The starting design is an antibody Fv, with a heavy chain (HC) and a light chain (LC), set against the loops and helices of a GAF domain-containing protein.

Starting design: VH: EVQLVESGGGLVQPGGSLRLSCAASGFTFSYYYYHWVRQAPGKGLEWVARIYPENNSKRYADSVKGRFTISADTSKNTAYLQMNSLRAEDTAVYYCAKLTVEDDVVAMDVWGQGTLVTVSS VL: DIQMTQSPSSLSASVGDRVTITCRASQDLDDFYVELLAWYQQKPGKAPKLLIYWVDRLQSGVPSRFSGSGSGTDFTLTISSLQPEDFATYYCQQLTPHSVTFGQGTKVEIK

Target: MSARQLVEADGATFVALDGEKCFYADEDSISPLWKGERFPVEHCIGGWAMTHQQTAVVPDIRLDDRITQSFYARTFVRSLVMVPIDVPAPVSAVGVYWSRVRRATDEEVTRLIRLAEAAGQALHRIAPPREGS

Folding the sequences together gives this model.
């Protein structure tokens, strides 16, 4: 089951730390987001989540000063949750996105955190050691 | 059932301090933004500050920055405005308002009845 | 910060009149932030009451004679047929990630 289906979202992304940038490595979305794009860590919500080792719950992107508004201006996104994958290190995150203003429920956030934990365990087992990972 | 109740207003001298409280009931406190909006006698509405208790995010109007501090205590379902270095121009009725951000609603839909702060010699 | 200027500052009208109040932003708003414009009614000694949010959406319990419209820098509140209980002061409001700005208010009085 994909992250998008788990919480009935309109989009999902996998974000990885790549030097001082966030790399949007993969997406599953009703319309294009940022797959293949790189942004400064300090300017993306995935970077915030990885740096703080905290889930970000954003009910309306227009009101959250962690959001770089220009990145979202031409997308469907109105709300999101960004969950860091902390194991073995906080170098990736899973984002889910909705096209409407909403606050993700505590149950939805818990499901996403557990998904992120499972993803982290899988990545740790199969990923070869690399510089900075 | 859903309500906000302000308290802590009163008469204070210039340079003094006062703490306002905004007690919330009837909803989950940490889900919403809380705003302080003031209205000087005979004047319009002026935004003062806001807090999002979920992540402790705070913003202030330039006119109060450095003098006022907004805070929240989720265990008491209460937001606070600590007002220091008060000036005559801070004299106003202070309203607390809940900003609802859910289900395609973004609006200050619940307001308290206000508490009067008078700054006078 | 965006400044919101209302016009007129006051008006006198009779019951049954169509009333239009305008609100102008000091700079062109991104379409992204236009959706965060609201209108409030305030009677003497009372807290503001939400009428309209998202430019043109009517708050629950507000009579259908109230409507909102606008885009860019110019927004309007319309009362299609003024009632005795509508004599009040009206405020527009713009919300951004960093601040909230109210218009200076428009007082609607009995002619």
């Amino acid at each position: 089951m994909s992250a998008r289906q788990l919480v009935e979202a309109d989009g999902a992304t996998f974000v990885a730390l790549d030097g001082e940038k966030c790399f949007y490595a993969d997406e599953d979305s009703i319309s294009p987001l940022w797959k293949g794009e790189r942004f400064p860590v300090e300017h993306c919500i995935g970077g915030w989540a990885m740096t703080h080792q905290q889930t970000a719950v954003v009910p309306d992107i227009r009101l959250d000063d962690r959001i770089t508004q220009s990145f979202y201006a031409r997308t469907f996104v109105r709300s999101l949750v960004m969950v860091p994958i902390d194991v073995p290190a906080p170098v990736s995150a899973v984002g889910v996105y909705w096209s409407r203003v909403r606050r993700a429920t505590d149950e939805e956030v818990t499901r996403l955190i557990r998904l992120a934990e499972a993803a982290g365990q899988a990545l740790h087992r199969i990923a070869p050691p690399r510089e900075g990972s | 059932e859903v309500q906000l109740v302000e308290s802590g207003g009163g008469l204070v001298q210039p340079g003094g301090s006062l703490r306002l409280s905004c007690a919330a009931s009837g909803f989950t406190f940490s889900y919403y933004y809380y705003h302080w909006v003031r209205q000087a006698p005979g004047k319009g509405l002026e935004w003062v500050a806001r807090i999002y208790p979920e992540n402790n995010s705070k913003r202030y109007a330039d006119s109060v920055k450095g003098r006022f501090t907004i805070s929240a205590d989720t265990s008491k379902n209460t937001a606070y405005l600590q007002m220091n270095s008060l000036r005559a121009e801070d004299t106003a009725v202070y309203y607390c308002a809940k900003l609802t951000v859910e289900d395609d609603v973004v609006a200050m839909d619940v307001w308290g009845q206000g508490t009067l702060v008078t700054v006078s010699s | 910060d965006i400044q919101m200027t209302q016009s007129p500052s006051s008006l006198s009208a009779s019951v049954g009149d169509r009333v239009t109040i305008t609100c102008r932003a000091s700079q062109d708003l991104d379409d992204f932030y236009v959706e965060l414009l609201a209108w409030y009614q305030q009677k003497p000694g009372k807290a503001p009451k939400l009428l309209i949010y998202w430019v043109d959406r009517l708050q629950s319990g507000v009579p259908s004679r109230f409507s909102g419209s606008g885009s860019g820098t110019d927004f309007t509140l319309t009362i299609s047929s003024l009632q005795p209980e509508d004599f009040a002061t009206y405020y527009c409001q713009q919300l951004t990630p960093h601040s909230v700005t109210f218009g200076q208010g428009t007082k609607v009085e009995i002619k």

Residues are numbered sequentially along each chain, not by an antibody scheme. The LC loops gather around target R62 and L63, while the third HC loop pairs its backbone with that of target V101. The other HC loops reach target D65 and R103.

Nothing here was measured: the structures and all effects on binding are a model's predictions. Each design is made from the best one so far, called the parent.

## Design 1: HC 59 and LC 36

What comes of R to Q at HC position 59, with L to F at LC position 36? The pair is predicted to destabilize the complex and is dropped. The larger LC F36 reaches target L63 as well as R62, but neutral HC Q59 loses the salt bridge to target D65. That loss may outweigh the added packing, though contacts shift elsewhere too.

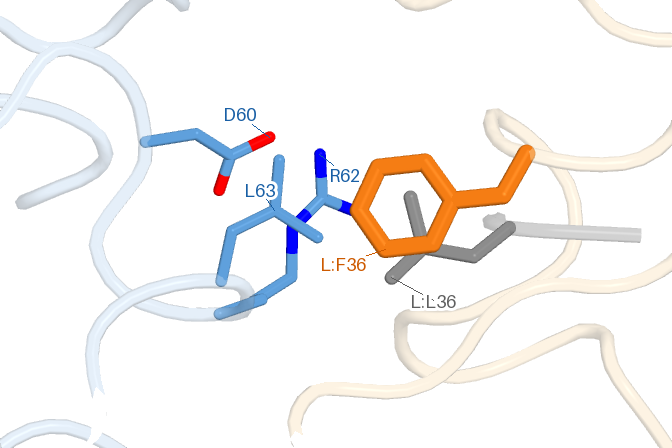
L to F at LC position 36, with the old side chain gray, the new one orange, and target D60, R62 and L63 blue. In every panel, a dashed line is a polar contact in that particular model; the text goes by what most predictions agree on, which may be fewer bonds.

## Design 2: HC 31 and 102

How does the HC take Y to Q at position 31 and E to M at position 102? By the model, it is far less likely to bind, so the parent stays. HC Y31 rests against target R103 in the parent, while HC E102 only grazes the target. Losing a ring beside arginine could be costly, but the variant cannot be placed reliably enough to tell.

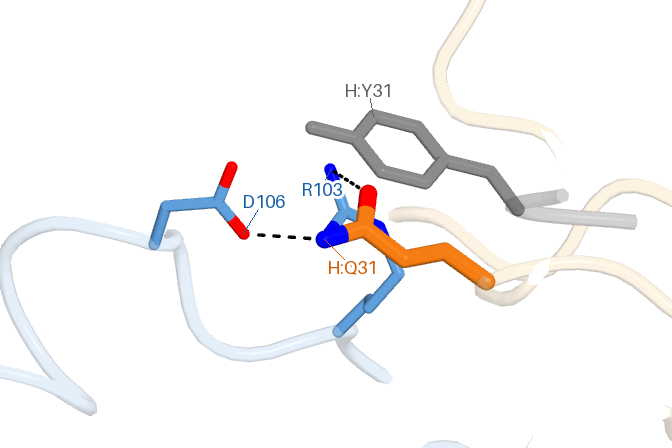
Y to Q at HC position 31, beside target R103 and D106.

## Design 3: HC 55

What about N to I at HC position 55 alone? This mutation is predicted to stabilize the complex and is carried forward. Where asparagine hardly reaches target R66, isoleucine settles against it. Arginine has a hydrocarbon stem beneath its charged tip, which probably suits a nonpolar neighbor.

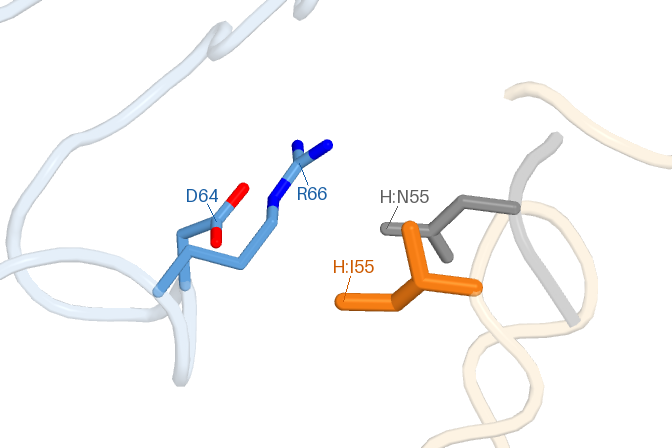
N to I at HC position 55, near target D64 and R66.

## Design 4: Across the HC loops

Suppose the HC takes Y to D at position 31, R to Y at 59, D to M at 104 and V to K at 106? Predicted binding becomes much less likely, and the set is discarded. In the parent, these residues meet target R103, D65, R100 and V101, respectively. The variant has no dependable pose, but removing the charges that pair with target D65 and R100 plausibly contributes.

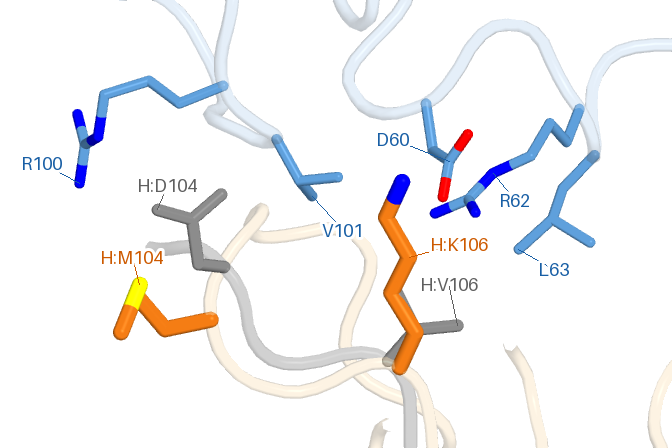
V to K at HC position 106 and D to M at 104, overlaid on the parent's pose near target R100 and V101.

## Design 5: HC 103 and 104

What follows from D to L at HC position 103 and D to N at 104? They are predicted to destabilize the complex severely, and neither is kept. Both aspartates make backbone hydrogen bonds with target V101, and HC D104 also pairs with target R100. The model cannot settle on a new arrangement; lost negative charge or an altered loop shape may be responsible.

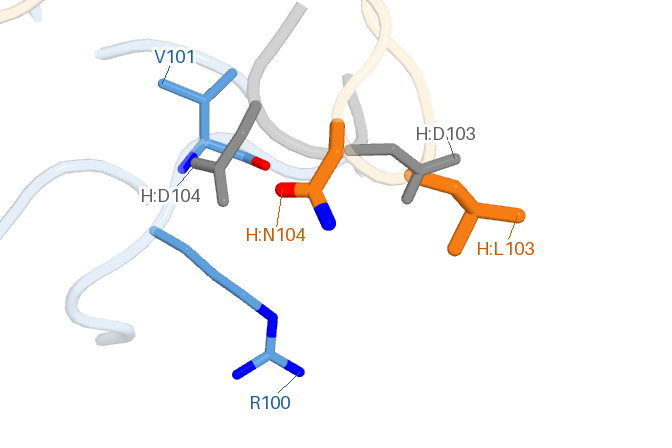
D to L at HC position 103 and D to N at 104, with target R100 and V101.

## Design 6: HC 103 and LC 32

How do D to Y at HC position 103 and F to Y at LC position 32 fare? The model finds binding far less likely, leaving the parent in place. HC D103 belongs to the backbone pairing, and LC F32 nestles among target I61, R62 and R78. Either spot might be crowded by tyrosine, though there is no trustworthy structure to check.

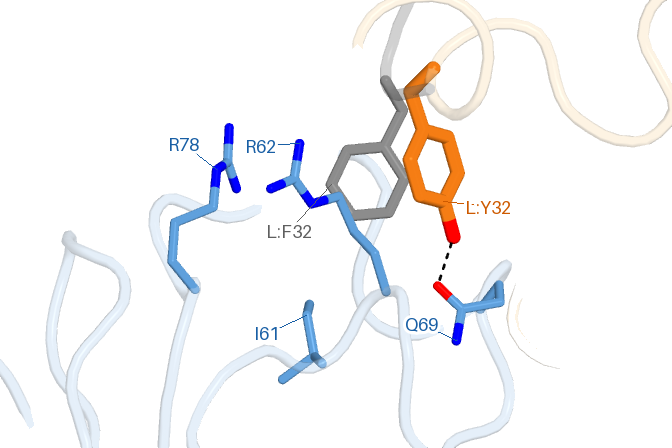
F to Y at LC position 32, among target I61, R62, Q69 and R78.

## Design 7: HC 31, 55, 57 and 101

What if the HC gets Y to R at position 31, I to L at 55, S to K at 57 and V to A at 101? The combination is predicted to destabilize the complex greatly and is set aside. Its placement is uncertain, but HC R31 could repel target R103. Alanine would also fill less of the space HC V101 occupies against target P59, D60 and L63.

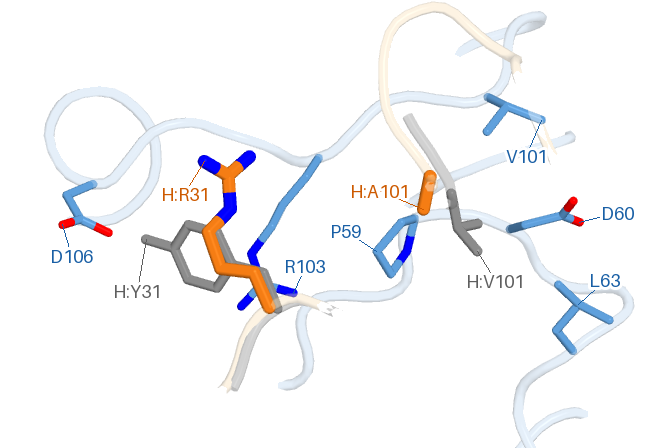
V to A at HC position 101 and Y to R at 31, overlaid on the parent's pose near target P59, L63 and R103.

## Design 8: HC 57 and 103

Where do S to K at HC position 57 and D to G at 103 lead? The design is much less likely to bind, by the model, and goes no further. HC S57 hydrogen-bonds to target D65 in the parent. Lysine may not fit there, and glycine may loosen the backbone that pairs with target V101, but no clear pose emerges to support either idea.

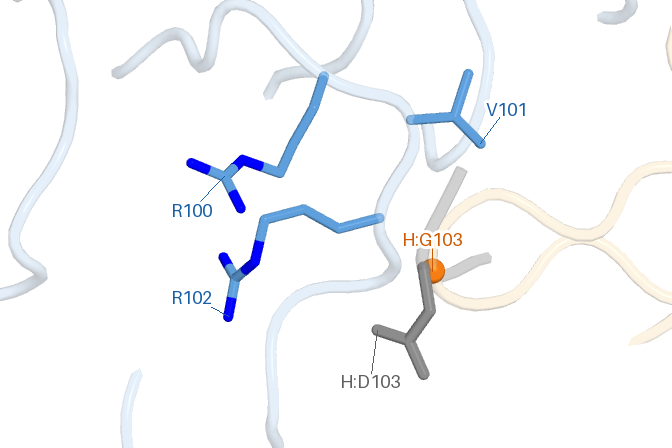
D to G at HC position 103, beside target R100, V101 and R102.

## Design 9: HC 33 and 52

What is the effect of Y to W at HC position 33 and Y to N at 52? They are predicted to destabilize the complex, so the parent stands. HC W33 still touches target L63 but lacks the tyrosine's hydrogen bond to its backbone, and HC N52 gives up an already faint contact. LC F32 also loses its backbone bond to target R62. New contacts, including a salt bridge from HC R50 to target D65, apparently fail to compensate.

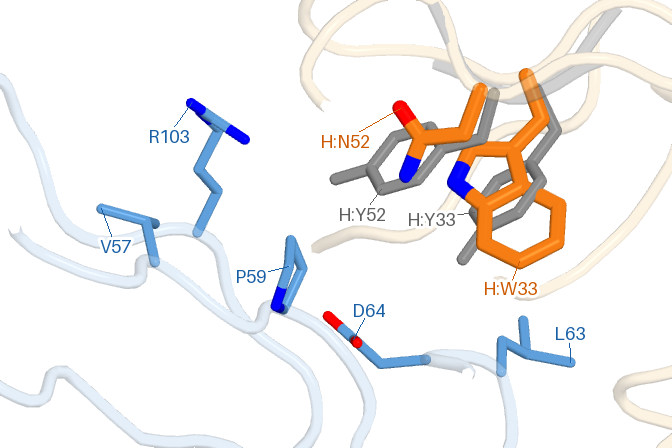
Y to W at HC position 33 and Y to N at 52, near target P59, L63 and D64.

## Design 10: HC 52 and LC 35

And Y to W at HC position 52, with E to D at LC position 35? This design is more likely to bind, by the model, and becomes the parent. Tryptophan's broader ring lies against target P59 and D64, where tyrosine only skimmed the surface. LC D35 keeps the salt bridge to target R62. The added packing is a plausible explanation, although neither mutation is tested alone.

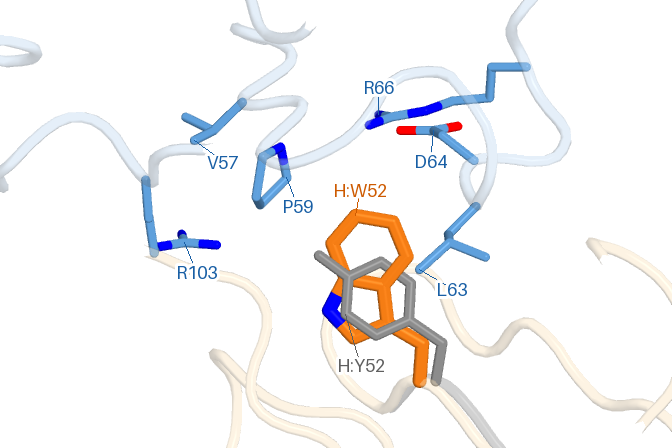
Y to W at HC position 52, near target V57, P59 and D64.

## Design 11: LC 33 and 95

How does the LC respond to Y to D at position 33 and L to S at 95? A large destabilization is predicted, and both are dropped. In the parent, LC Y33 leans on target R62 and LC L95 on target L63. Small polar replacements would presumably cover less of that patch, though the variant's position is unresolved.

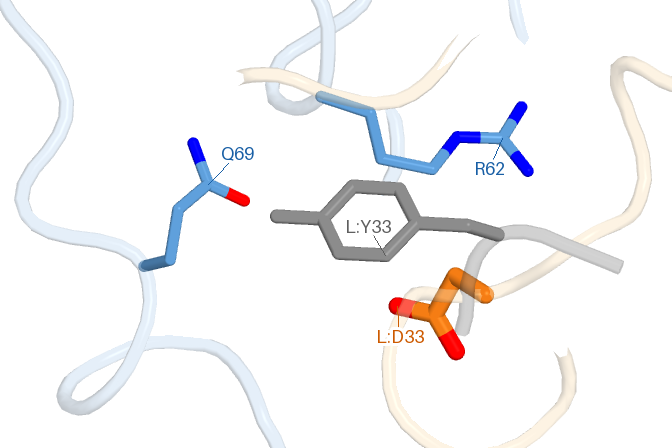
Y to D at LC position 33, with target R62 and Q69.

## Design 12: HC 99 and the LC loops

What happens when L to P at HC position 99 joins Y to E at LC position 33, D to G at LC 35 and L to F at LC 95? The model makes binding far less likely, and the parent is retained. The mutations remove both a ring and a salt-bridging acid from their places beside target R62, while proline and glycine could reshape the loops. Without a credible pose, these remain guesses at the cause.

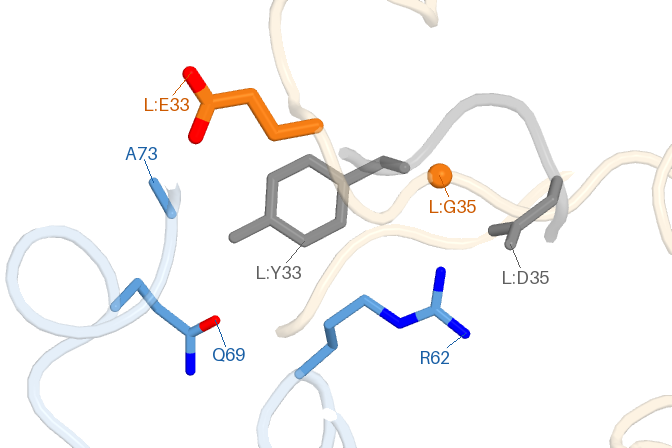
Y to E at LC position 33 and D to G at 35, overlaid on the parent's pose near target R62, Q69 and A73.

## Design 13: HC 32 and the LC loops

What happens when Y to D at HC position 32 joins D to E at LC position 35, L to I at LC 95 and T to W at LC 96? The set is predicted to stabilize the complex and is carried forward. The longer LC E35 forms salt bridges with target R78 as well as R62. LC I95 eases away from target L63, and HC D32 and LC W96 make no lasting target contact. Glutamate's reach may help, but the same residue lacks the R78 bridge in the starting design, so its surroundings probably matter.

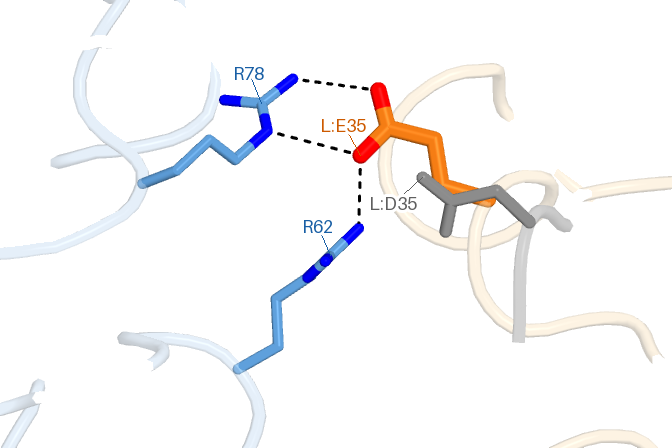
D to E at LC position 35, with target R62 and R78.

## Design 14: HC 52 and LC 32

What do W to I at HC position 52 and F to Q at LC position 32 do? They are predicted to destabilize the complex sharply and are not kept. HC I52 loses the contact with target P59 and D64. LC Q32 holds on to target R62 but lets go of I61 and R78. Both sites seem to favor a broad aromatic surface.

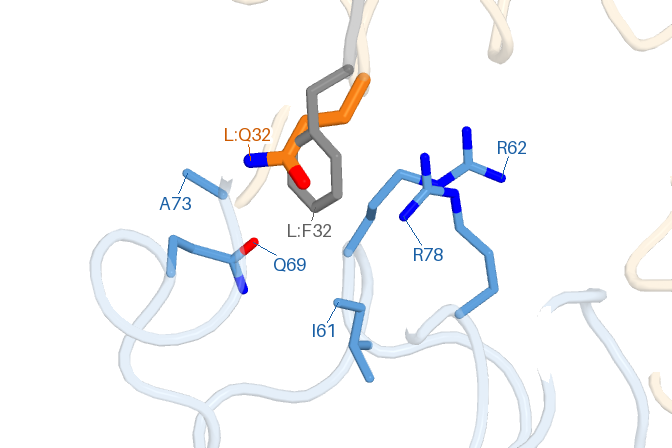
F to Q at LC position 32, near target I61, R62 and R78.

## Design 15: LC 32 and the HC loops

How about F to W at LC position 32, with Y to G at HC position 33, R to Y at HC 59 and E to F at HC 102? Binding is much less likely, by the model, so the parent remains. LC W32 spreads onto target Q69, Y72 and A73 but leaves R78, as does LC E35. HC G33 loses target L63, and HC Y59 trades the salt bridge with target D65 for a hydrogen bond. Together, the losses appear to outweigh the wider ring contact.

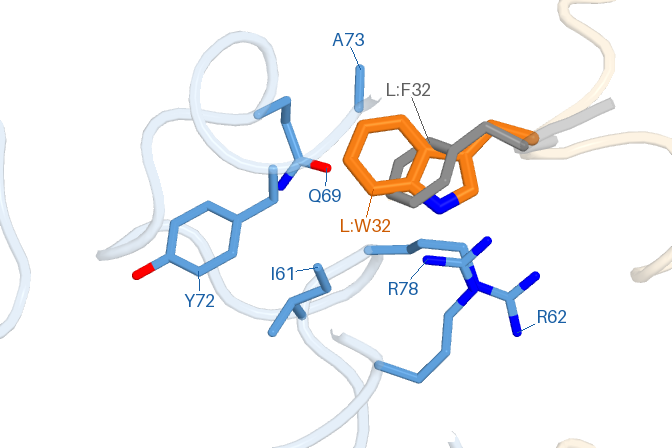
F to W at LC position 32, among target I61, R62, Q69, Y72, A73 and R78.

## Design 16: HC 53 and 100

What comes of P to V at HC position 53 and T to I at 100? The pair is predicted to stabilize the complex and is kept. Neither position touches the target consistently, before or after. HC V101 regains target L63, while LC E35 loses some packing against target R62. The contacts do not clearly explain the gain, which may come from loop shape.

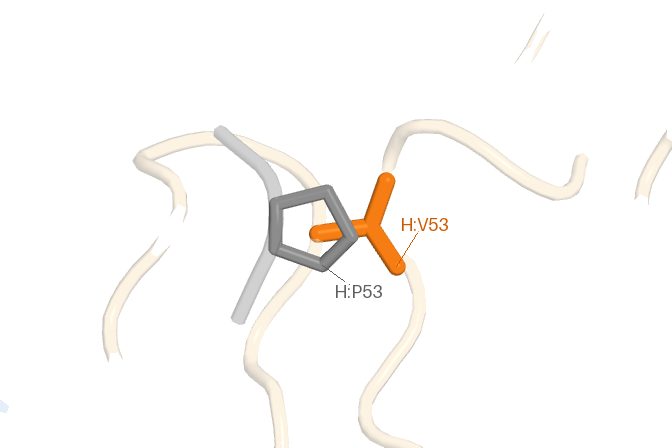
P to V at HC position 53, with no target residue close enough to show.

## The resulting design

Design 16 is the best overall and, by the model, far more likely to bind than the start. It carries HC D32, W52, V53, I55 and I100, plus LC I95 and W96, with LC position 35 back at glutamate.

Its sequence: VH: EVQLVESGGGLVQPGGSLRLSCAASGFTFSYDYYHWVRQAPGKGLEWVARIWVEINSKRYADSVKGRFTISADTSKNTAYLQMNSLRAEDTAVYYCAKLIVEDDVVAMDVWGQGTLVTVSS VL: DIQMTQSPSSLSASVGDRVTITCRASQDLDDFYVELLAWYQQKPGKAPKLLIYWVDRLQSGVPSRFSGSGSGTDFTLTISSLQPEDFATYYCQQIWPHSVTFGQGTKVEIK

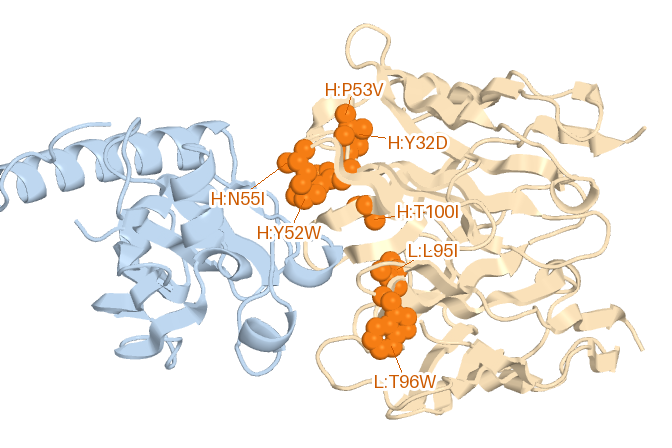
The whole final complex, with the target pale blue, the binder pale orange and side chains that differ from the start as orange spheres.

## What this target wants

The predictions favor surrounding target R62 with rings at LC 32 and 33 and an acid at LC 35, where glutamate can also reach target R78. Along target P59 to R66, they favor tyrosine at HC 33, tryptophan at HC 52, branched nonpolar residues at HC 55 and 101, and arginine at HC 59 opposite target D65. Aspartates at HC 103 and 104 supply backbone pairing with target V101 and negative charge beside target R100, while HC Y31 covers target R103.

Designs that strip those rings, neutralize those charges or replace either aspartate all fare worse in the model. Only the isoleucine at HC 55 is tested alone, so the other preferences are inferred from combined mutations.